Designing a nanobody against the toxin CcdB

The target is an alphaproteobacterial CcdB, from a toxin family best known for poisoning DNA gyrase. The site is a largely hydrophobic surface formed by the helical stretch near its C terminus and the neighbouring strands and loops.

Target sequence: MAVFSVHRIRQTAQRVVVLQYPGLDTGPALMVAPLYPAEAKLELEVVTPRVEIGGEAFLVATHLMAAVHRGDLGAAETSLAAYEYPIAKAINRLFFGI

Starting nanobody: QVQLQESGGGLVQAGGSLRLSCAASGTINNIILMGWYRQAPGKERELVASILLGRIILYADSVKGRFTISRDNAKNTVYLQMNSLKPEDTAVYYCAVADLTLGKGIRFQAYWGQGTQVTVSS

Structure prediction before any mutation:
């Protein structure tokens, strides 16, 4: 799994983005954040960066990061590597209040 | 429990250089974010530089091209090379890490160092 790759959870079809350091050995678990279609009620300043996938806007809900079983992820559909800086800013805000 | 020890601060003339080090020790699982943050008197603490997921380096605009963050994973140590220092860089510099523990659930623990003073004179 590559950092910033986008997958669907097989059971729910929920889109998630991988936020896992590639060299980190966490066994079968993998850190992800859910992606939601952009809606004003879901948007948080800095913490939920806005991204585009296929011309549609989504929010990366970094405050809802979770571990999933690697076997629960479908195939990679795209990458959010182009959004690495907004995502890094979100993580800094989330953990350090900066 | 993670302890952070900063070193390398001090007094330096404008145009000079300093190198800060931050060694993480104790019970360390998986450090996903390491960084340097600074606070000048009367100001809010701000990001200077961070390394997310061992790959994504973010710098404050005010330090780009002058400061370089680097990491030694074997020693759990992060460095900040500060070149072309300006009086505006005067602040207490804090190291911080976010450590990830996986078990029954995900646990993130944020740890801060006690800070090291950097003073840049004219």
């Amino acid at each position: 799994m590559a950092v910033f790759s986008v997958h669907r959870i097989r059971q729910t079809a929920q889109r998630v983005v991988v936020l896992q350091y590639p060299g980190l050995d966490t066994g079968p678990a993998l850190m992800v954040a859910p992606l939601y279609p952009a809606e004003a009620k879901l948007e948080l300043e800095v913490v939920t960066p806005r991204v585009e996938i296929g011309g549609e806007a989504f929010l990366v809900a970094t405050h809802l990061m979770a571990a999933v079983h690697r076997g629960d992820l479908g195939a990679a559909e795209t990458s959010l590597a182009a959004y690495e800086y907004p995502i890094a800013k979100a993580i800094n805000r989330l953990f350090f209040g900066i | 429990q993670v302890q952070l020890q900063e070193s390398g601060g001090g007094l330096v003339q404008a145009g000079g250089s300093l190198r800060l080090s931050c060694a993480a020790s104790g019970t360390i699982n998986n450090i996903i974010l390491m960084g340097w943050y600074r606070q000048a008197p009367g100001k809010e603490r701000e990001l200077v530089a961070s390394i997310l997921l061992g790959r994504i380096i973010l710098y404050a605009d005010s330090v780009k091209g002058r400061f370089t963050i680097s990491r030694d994973n074997a020693k759990n140590t992060v460095y900040l090379q500060m070149n072309s220092l300006k009086p505006e860089d005067t602040a207490v510099y804090y190291c911080a890490v976010a450590d990830l523990t996986l078990g029954k659930g995900i646990r993130f623990q944020a740890y801060w160092g006690q800070g090291t003073q950097v003073t840049v004179s004219s």

Residues are numbered sequentially along each chain, not by an antibody scheme. Every structure and binding change here is a computational prediction, not an observation. Each round edits the nanobody and compares it with the parent, the best design so far.

Round 1. The binder bearing R55E is predicted to stick to the target less well than the parent. Arg55, in CDR2, only grazes the target's Val3, and the glutamate variant has no reliable pose. Charge reversal may be responsible, but so faint a contact explains little. Arg55 stays.

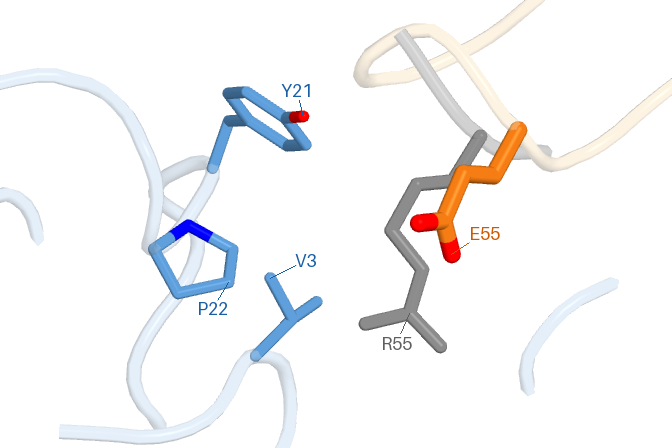
R55E near the target's Val3, Tyr21 and Pro22, with the old side chain gray, the new one orange and target residues blue. Only one of the repeated predictions is pictured each time, with dashes for its possible hydrogen bonds; the text goes by what most predictions agree on, which may be fewer bonds.

Round 2. I'd call G54M/A98W a heavy loser for predicted binding. In the parent, Gly54 of CDR2 brushes the target's Tyr21, and Ala98 of CDR3 rests on its Phe95. The variant cannot be placed with confidence. Tryptophan may overfill a space suited to a methyl group, but the edits cannot be judged separately. Both are dropped.

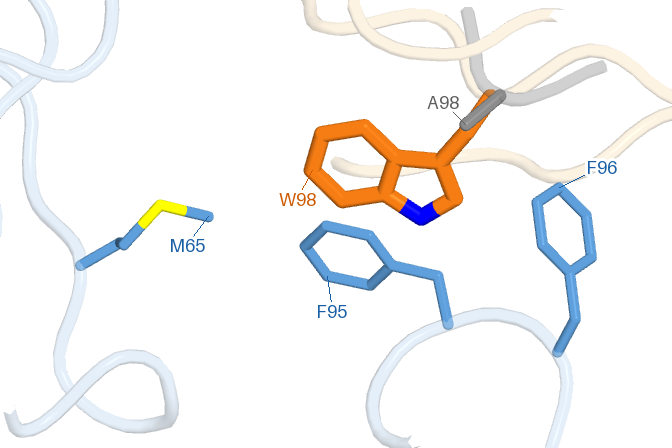
A98W with the target's Met65, Phe95 and Phe96.

Round 3. Under G54K, the modelled interface becomes stronger. Where glycine hardly reached the target's Tyr21, Lys54 packs against it, while the binder's Leu53 gives up that contact. Lysine's hydrocarbon stem can plausibly lie on the ring and leave its charge in water. This design becomes the parent.

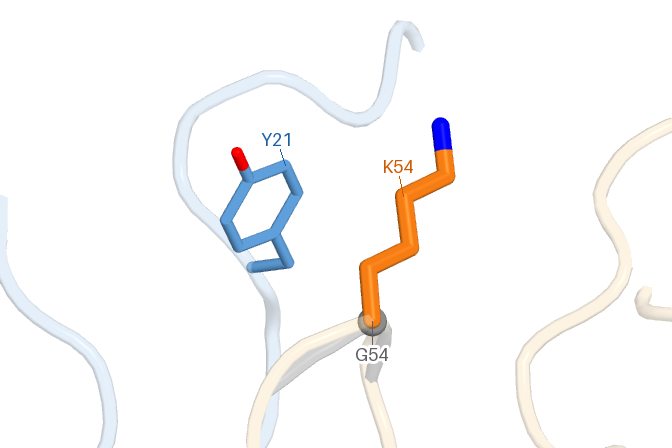
G54K beside the target's Tyr21.

Round 4. L58I is expected to lower affinity. Leu58, in CDR2, lies on the target's helical Ala88 and Lys89. Isoleucine keeps these contacts and adds Tyr85, so the contacts do not explain the loss. Branching closer to the backbone may fit the helix less comfortably. Leu58 stays.

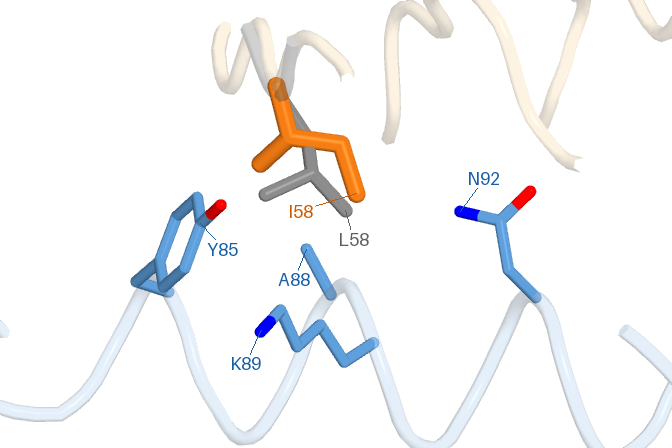
L58I with the target's Tyr85, Ala88, Lys89 and Asn92.

Round 5. Here's the takeaway for I106V: predicted binding holds steady. Ile106, in CDR3, touches the target's Ala67, and valine touches both Ala67 and Met31. Either branched hydrophobic side chain seems adequate against these strands. The parent is unchanged.

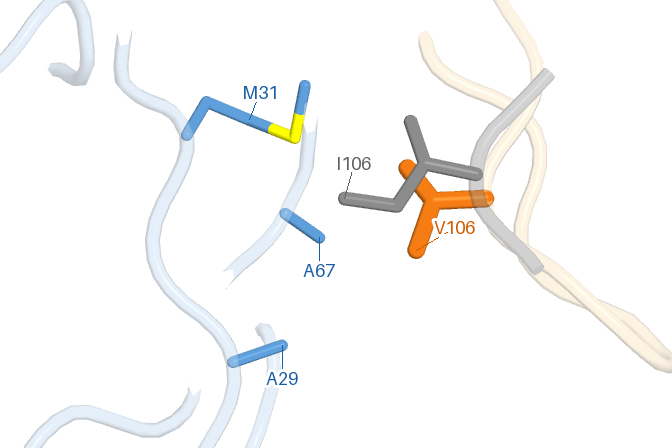
I106V with the target's Ala29, Met31 and Ala67.

Round 6. Per the model, L102I probably leaves recognition of the target intact. Both isomers at this CDR3 position sit against the target's Thr26, suggesting that this loop is indifferent to their branching. Elsewhere, the binder's Leu53 and Leu58 pick up the target's Tyr21 and Tyr85, respectively, without net benefit. Leu102 stays.

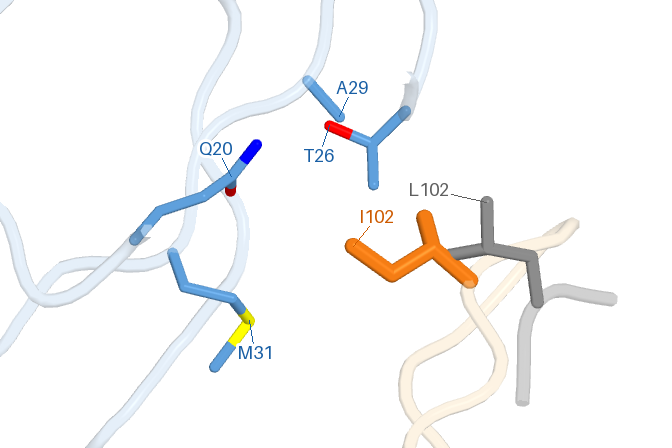
L102I with the target's Gln20, Thr26, Ala29 and Met31.

Round 7. The binder bearing L33F is predicted to stick far less well than the parent. Leu33, in CDR1, nestles against the target's Asn92 and Phe96, whereas phenylalanine yields no trustworthy pose. A larger, rigid ring probably lacks room against this helix. The edit is discarded.

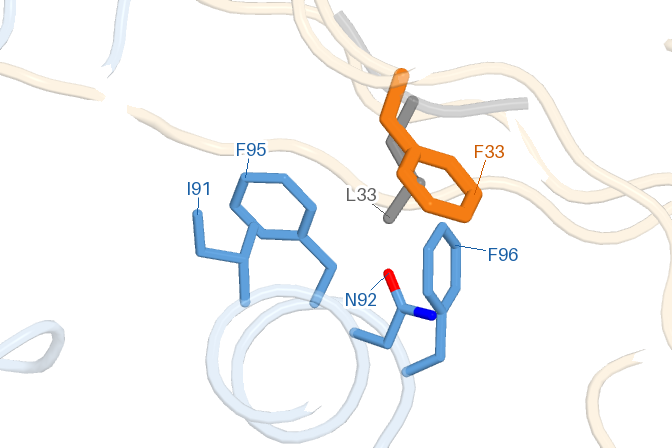
L33F with the target's Ile91, Asn92, Phe95 and Phe96.

Round 8. I'd call I57V/L58I a big loser for computed binding. In the parent's CDR2, Ile57 skims the target's Tyr85 while Leu58 lies on Ala88 and Lys89. The variant has no dependable pose. L58I was already unfavorable alone and probably contributes, but the contacts do not explain the larger drop. Neither edit is kept.

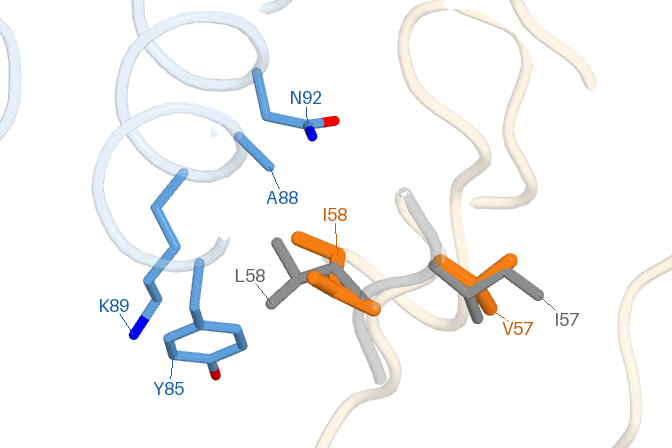
I57V/L58I with the target's Tyr85, Ala88, Lys89 and Asn92.

Round 9. Under R55V, the modelled interface becomes weaker. Arg55 now lies at the fringe of the target's Val3, Phe4 and Glu84. Valine packs on Tyr21 instead, and contact with the target's Tyr85 passes from the binder's Ile56 to Leu58. Both replacements of Arg55 remove a positive charge, so a loose attraction to Glu84 may matter. Arginine stays.

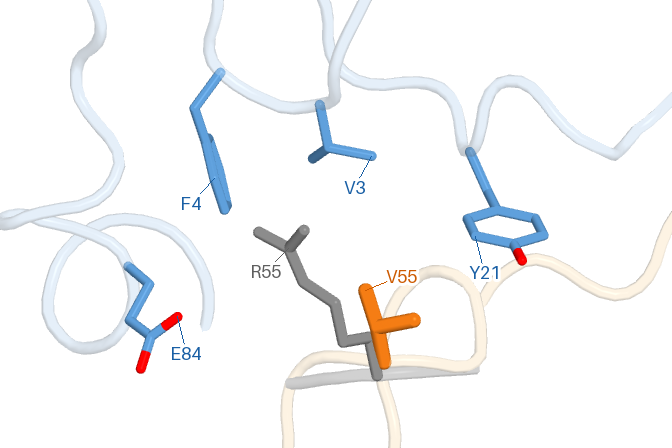
R55V with the target's Val3, Phe4, Tyr21 and Glu84.

Round 10. L52F/F108M is expected to raise affinity. In CDR2, Phe52 keeps leucine's contacts with the target's Ala88 and Ile91 and also reaches Phe4. In CDR3, Met108 keeps phenylalanine's contact with the target's Phe95 but loses Met31. The binder's Leu58 also gains the target's Tyr85. Fuller aromatic packing at position 52 is an appealing explanation, but neither edit is tested alone. Both enter the parent.

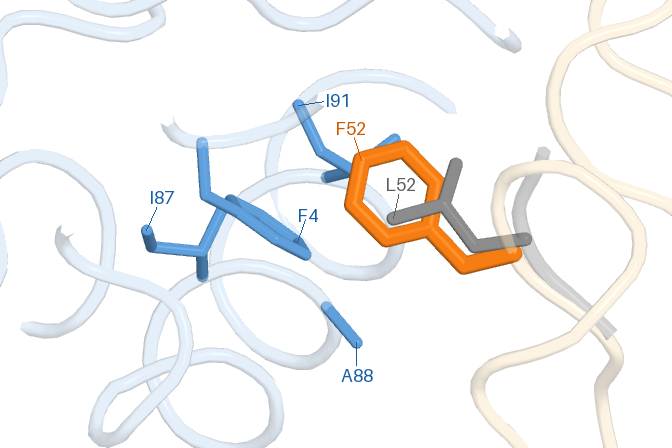
L52F with the target's Phe4, Ile87, Ala88 and Ile91.

Round 11. Here's the takeaway for M108R: predicted binding improves. Methionine rests only on the target's Phe95. Arginine keeps that contact, adds Leu94 and forms a hydrogen bond to the backbone of His63. It probably suits this spot because its stem covers hydrophobic surface while its polar tip finds a partner. Arg108 is carried forward.

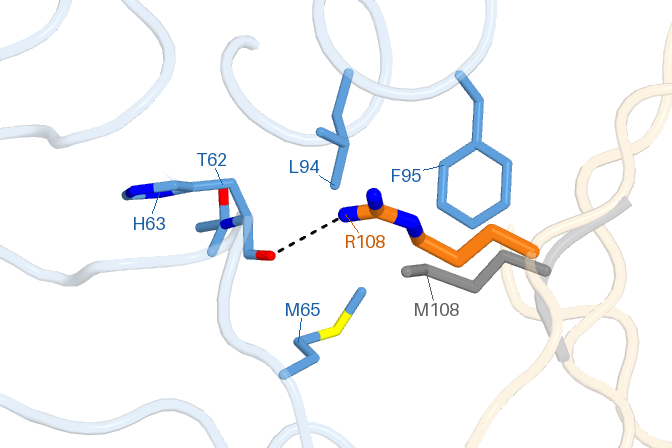
M108R with the target's Thr62, His63, Met65, Leu94 and Phe95.

Round 12. Per the model, L100V probably enhances recognition. Leu100, in CDR3, contacts the target's Met31, Met65 and Phe95, and valine lets go of Met65. Meanwhile the binder's Ile32 gains the target's Met31, Leu102 gains Ala29, and Arg108 takes over Met65. The smaller side chain seems to let its neighbours settle closer. Val100 joins the parent.

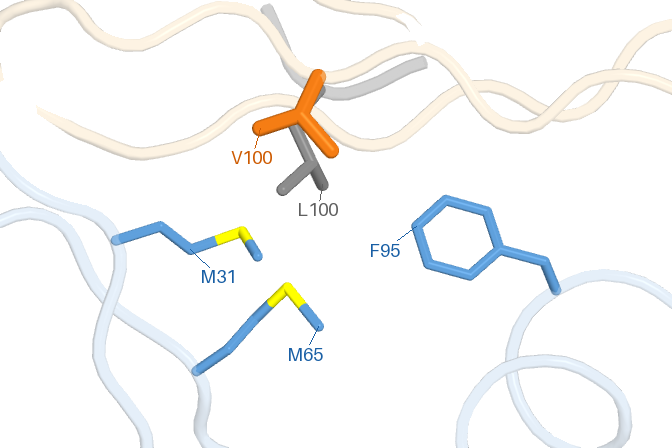
L100V with the target's Met31, Met65 and Phe95.

Round 13. The binder bearing A96V is predicted to stick much less well than the parent. Ala96, at the base of CDR3, presses against the target's Phe96, and the valine variant has no credible pose. The extra methyl groups may crowd the ring. Alanine stays.

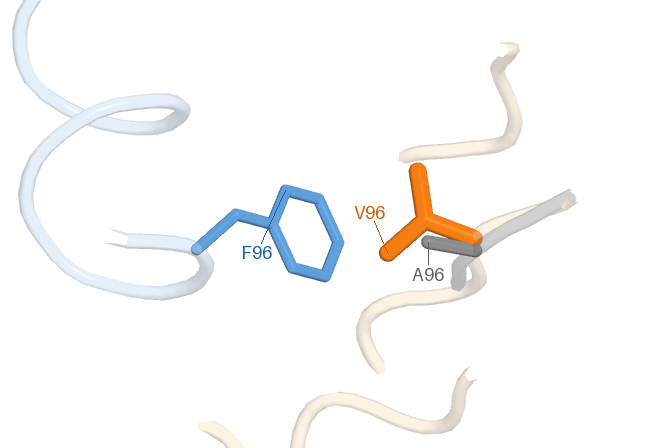
A96V laid onto the parent's pose, beside the target's Phe96.

Round 14. I'd call A96S a major loser for predicted binding. Serine also leaves the pose uncertain, although it is only a little larger than alanine. Its hydroxyl may be buried against the target's Phe96 without a good partner. Together, these two rounds suggest that the position needs to be both small and nonpolar. The edit is dropped.

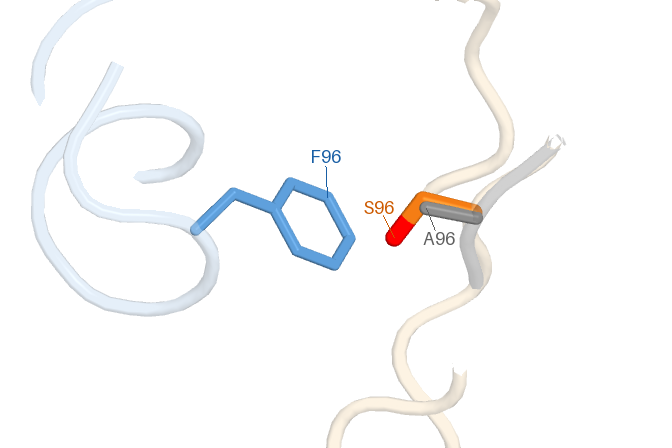
A96S laid onto the parent's pose, beside the target's Phe96.

Round 15. Under I57V, the modelled interface is neither stronger nor weaker. Both side chains make only glancing contact with the target's Tyr85, so the lost carbon probably does little. This points toward L58I, or the combination, as the trouble in round 8, though the parent has since changed. Ile57 stays.

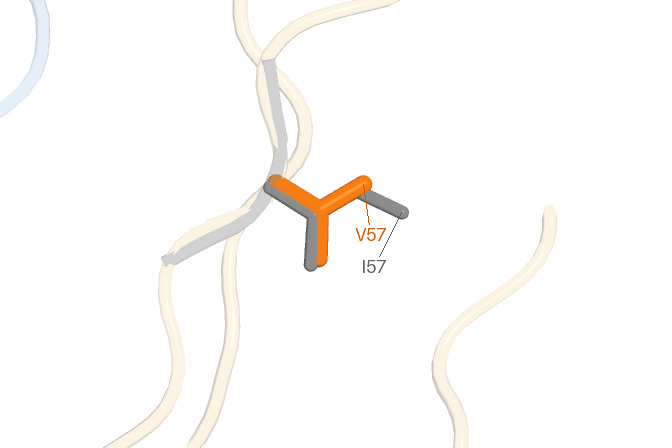
I57V, with no target residue close enough to be drawn.

Round 16. V97P is expected to lower affinity sharply. Val97, in CDR3, has only marginal contact with the target's Phe96, and the proline variant cannot be placed reliably. Proline removes a backbone hydrogen-bond donor and restricts the chain, so it may displace the binder's flanking Ala96 and Ala98. Valine stays.

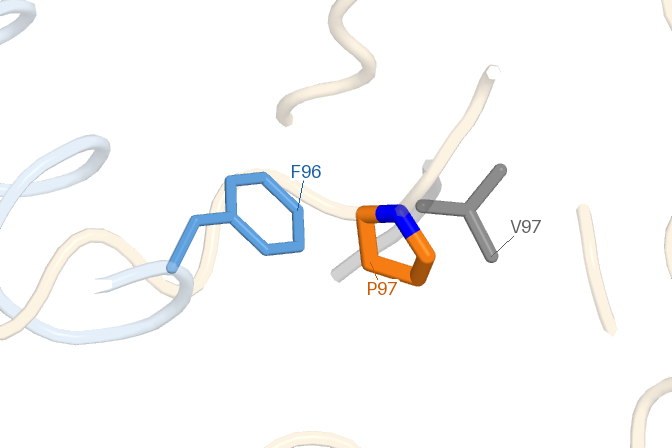
V97P laid onto the parent's pose, beside the target's Phe96.

Round 17. Here's the takeaway for R108F: predicted binding deteriorates. Restoring phenylalanine keeps contact with the target's Met65 and Phe95 but loses Leu94 and the hydrogen bond to the His63 backbone. Elsewhere, the binder's Ile106 gains the target's Ala67, while Phe52 loses Phe4, Val100 loses Phe95 and Leu102 loses Ala29. Arginine outperforms both nonpolar alternatives, which suggests that its polar tip matters. Arg108 stays.

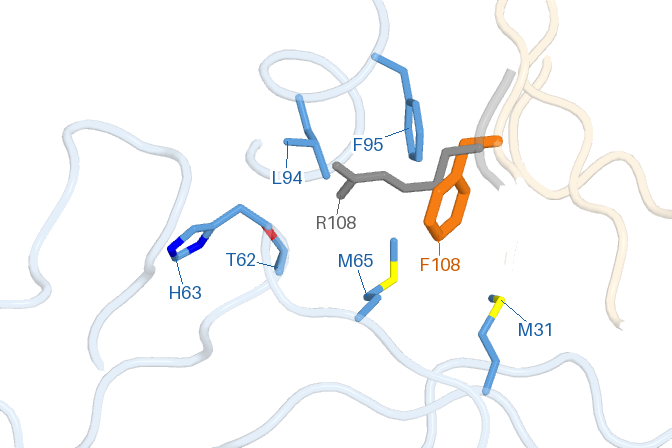
R108F with the target's Met31, Thr62, His63, Met65, Leu94 and Phe95.

The best design is the one from round 12, carrying L52F/G54K/L100V/F108R. It is predicted to bind far better than the starting nanobody, and its modelled interface is confident.

Final nanobody: QVQLQESGGGLVQAGGSLRLSCAASGTINNIILMGWYRQAPGKERELVASIFLKRIILYADSVKGRFTISRDNAKNTVYLQMNSLKPEDTAVYYCAVADVTLGKGIRRQAYWGQGTQVTVSS

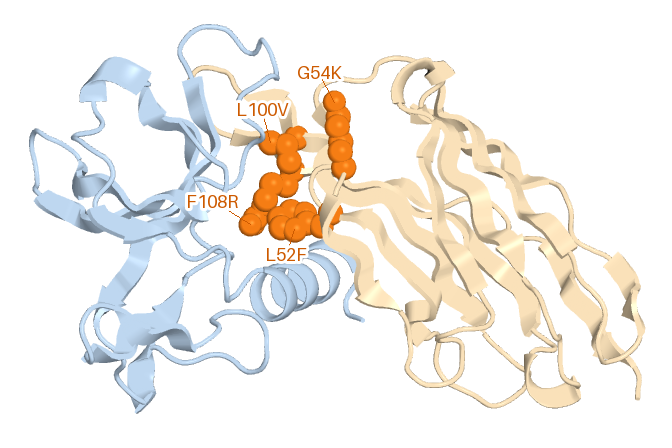
The final complex, with the target pale blue, the binder pale orange and side chains that differ from the start as orange spheres.

What does this target want? The predictions favor a close hydrophobic fit around its Phe95 and Phe96, supplied by the binder's Ile32, Leu33, Ala96, Ala98, Ala110 and Trp112. The binder's Tyr37 and Ser50 form hydrogen bonds to the target's Asn92, and Tyr37 and Arg45 cover its Ile98, though none of these is edited here.

Along the target's helix, the predictions favor leucine at binder position 58, alongside Ile56 and an aromatic ring at 52, the last supported only by a paired edit. They also favor arginine at 55 and lysine at 54, although Lys54 no longer packs on the target's Tyr21 in the final model. Near the target's Met31 and Met65, they favor a compact valine at 100 and an arginine at 108 that reaches the His63 backbone. Binder positions 57, 102 and 106 tolerate the conservative aliphatic swaps tried.

The changes to avoid, by these predictions, are a ring at 33, added bulk or polarity at 96, proline at 97, isoleucine at 58, loss of arginine at 55 or 108, and possibly a large residue at 98.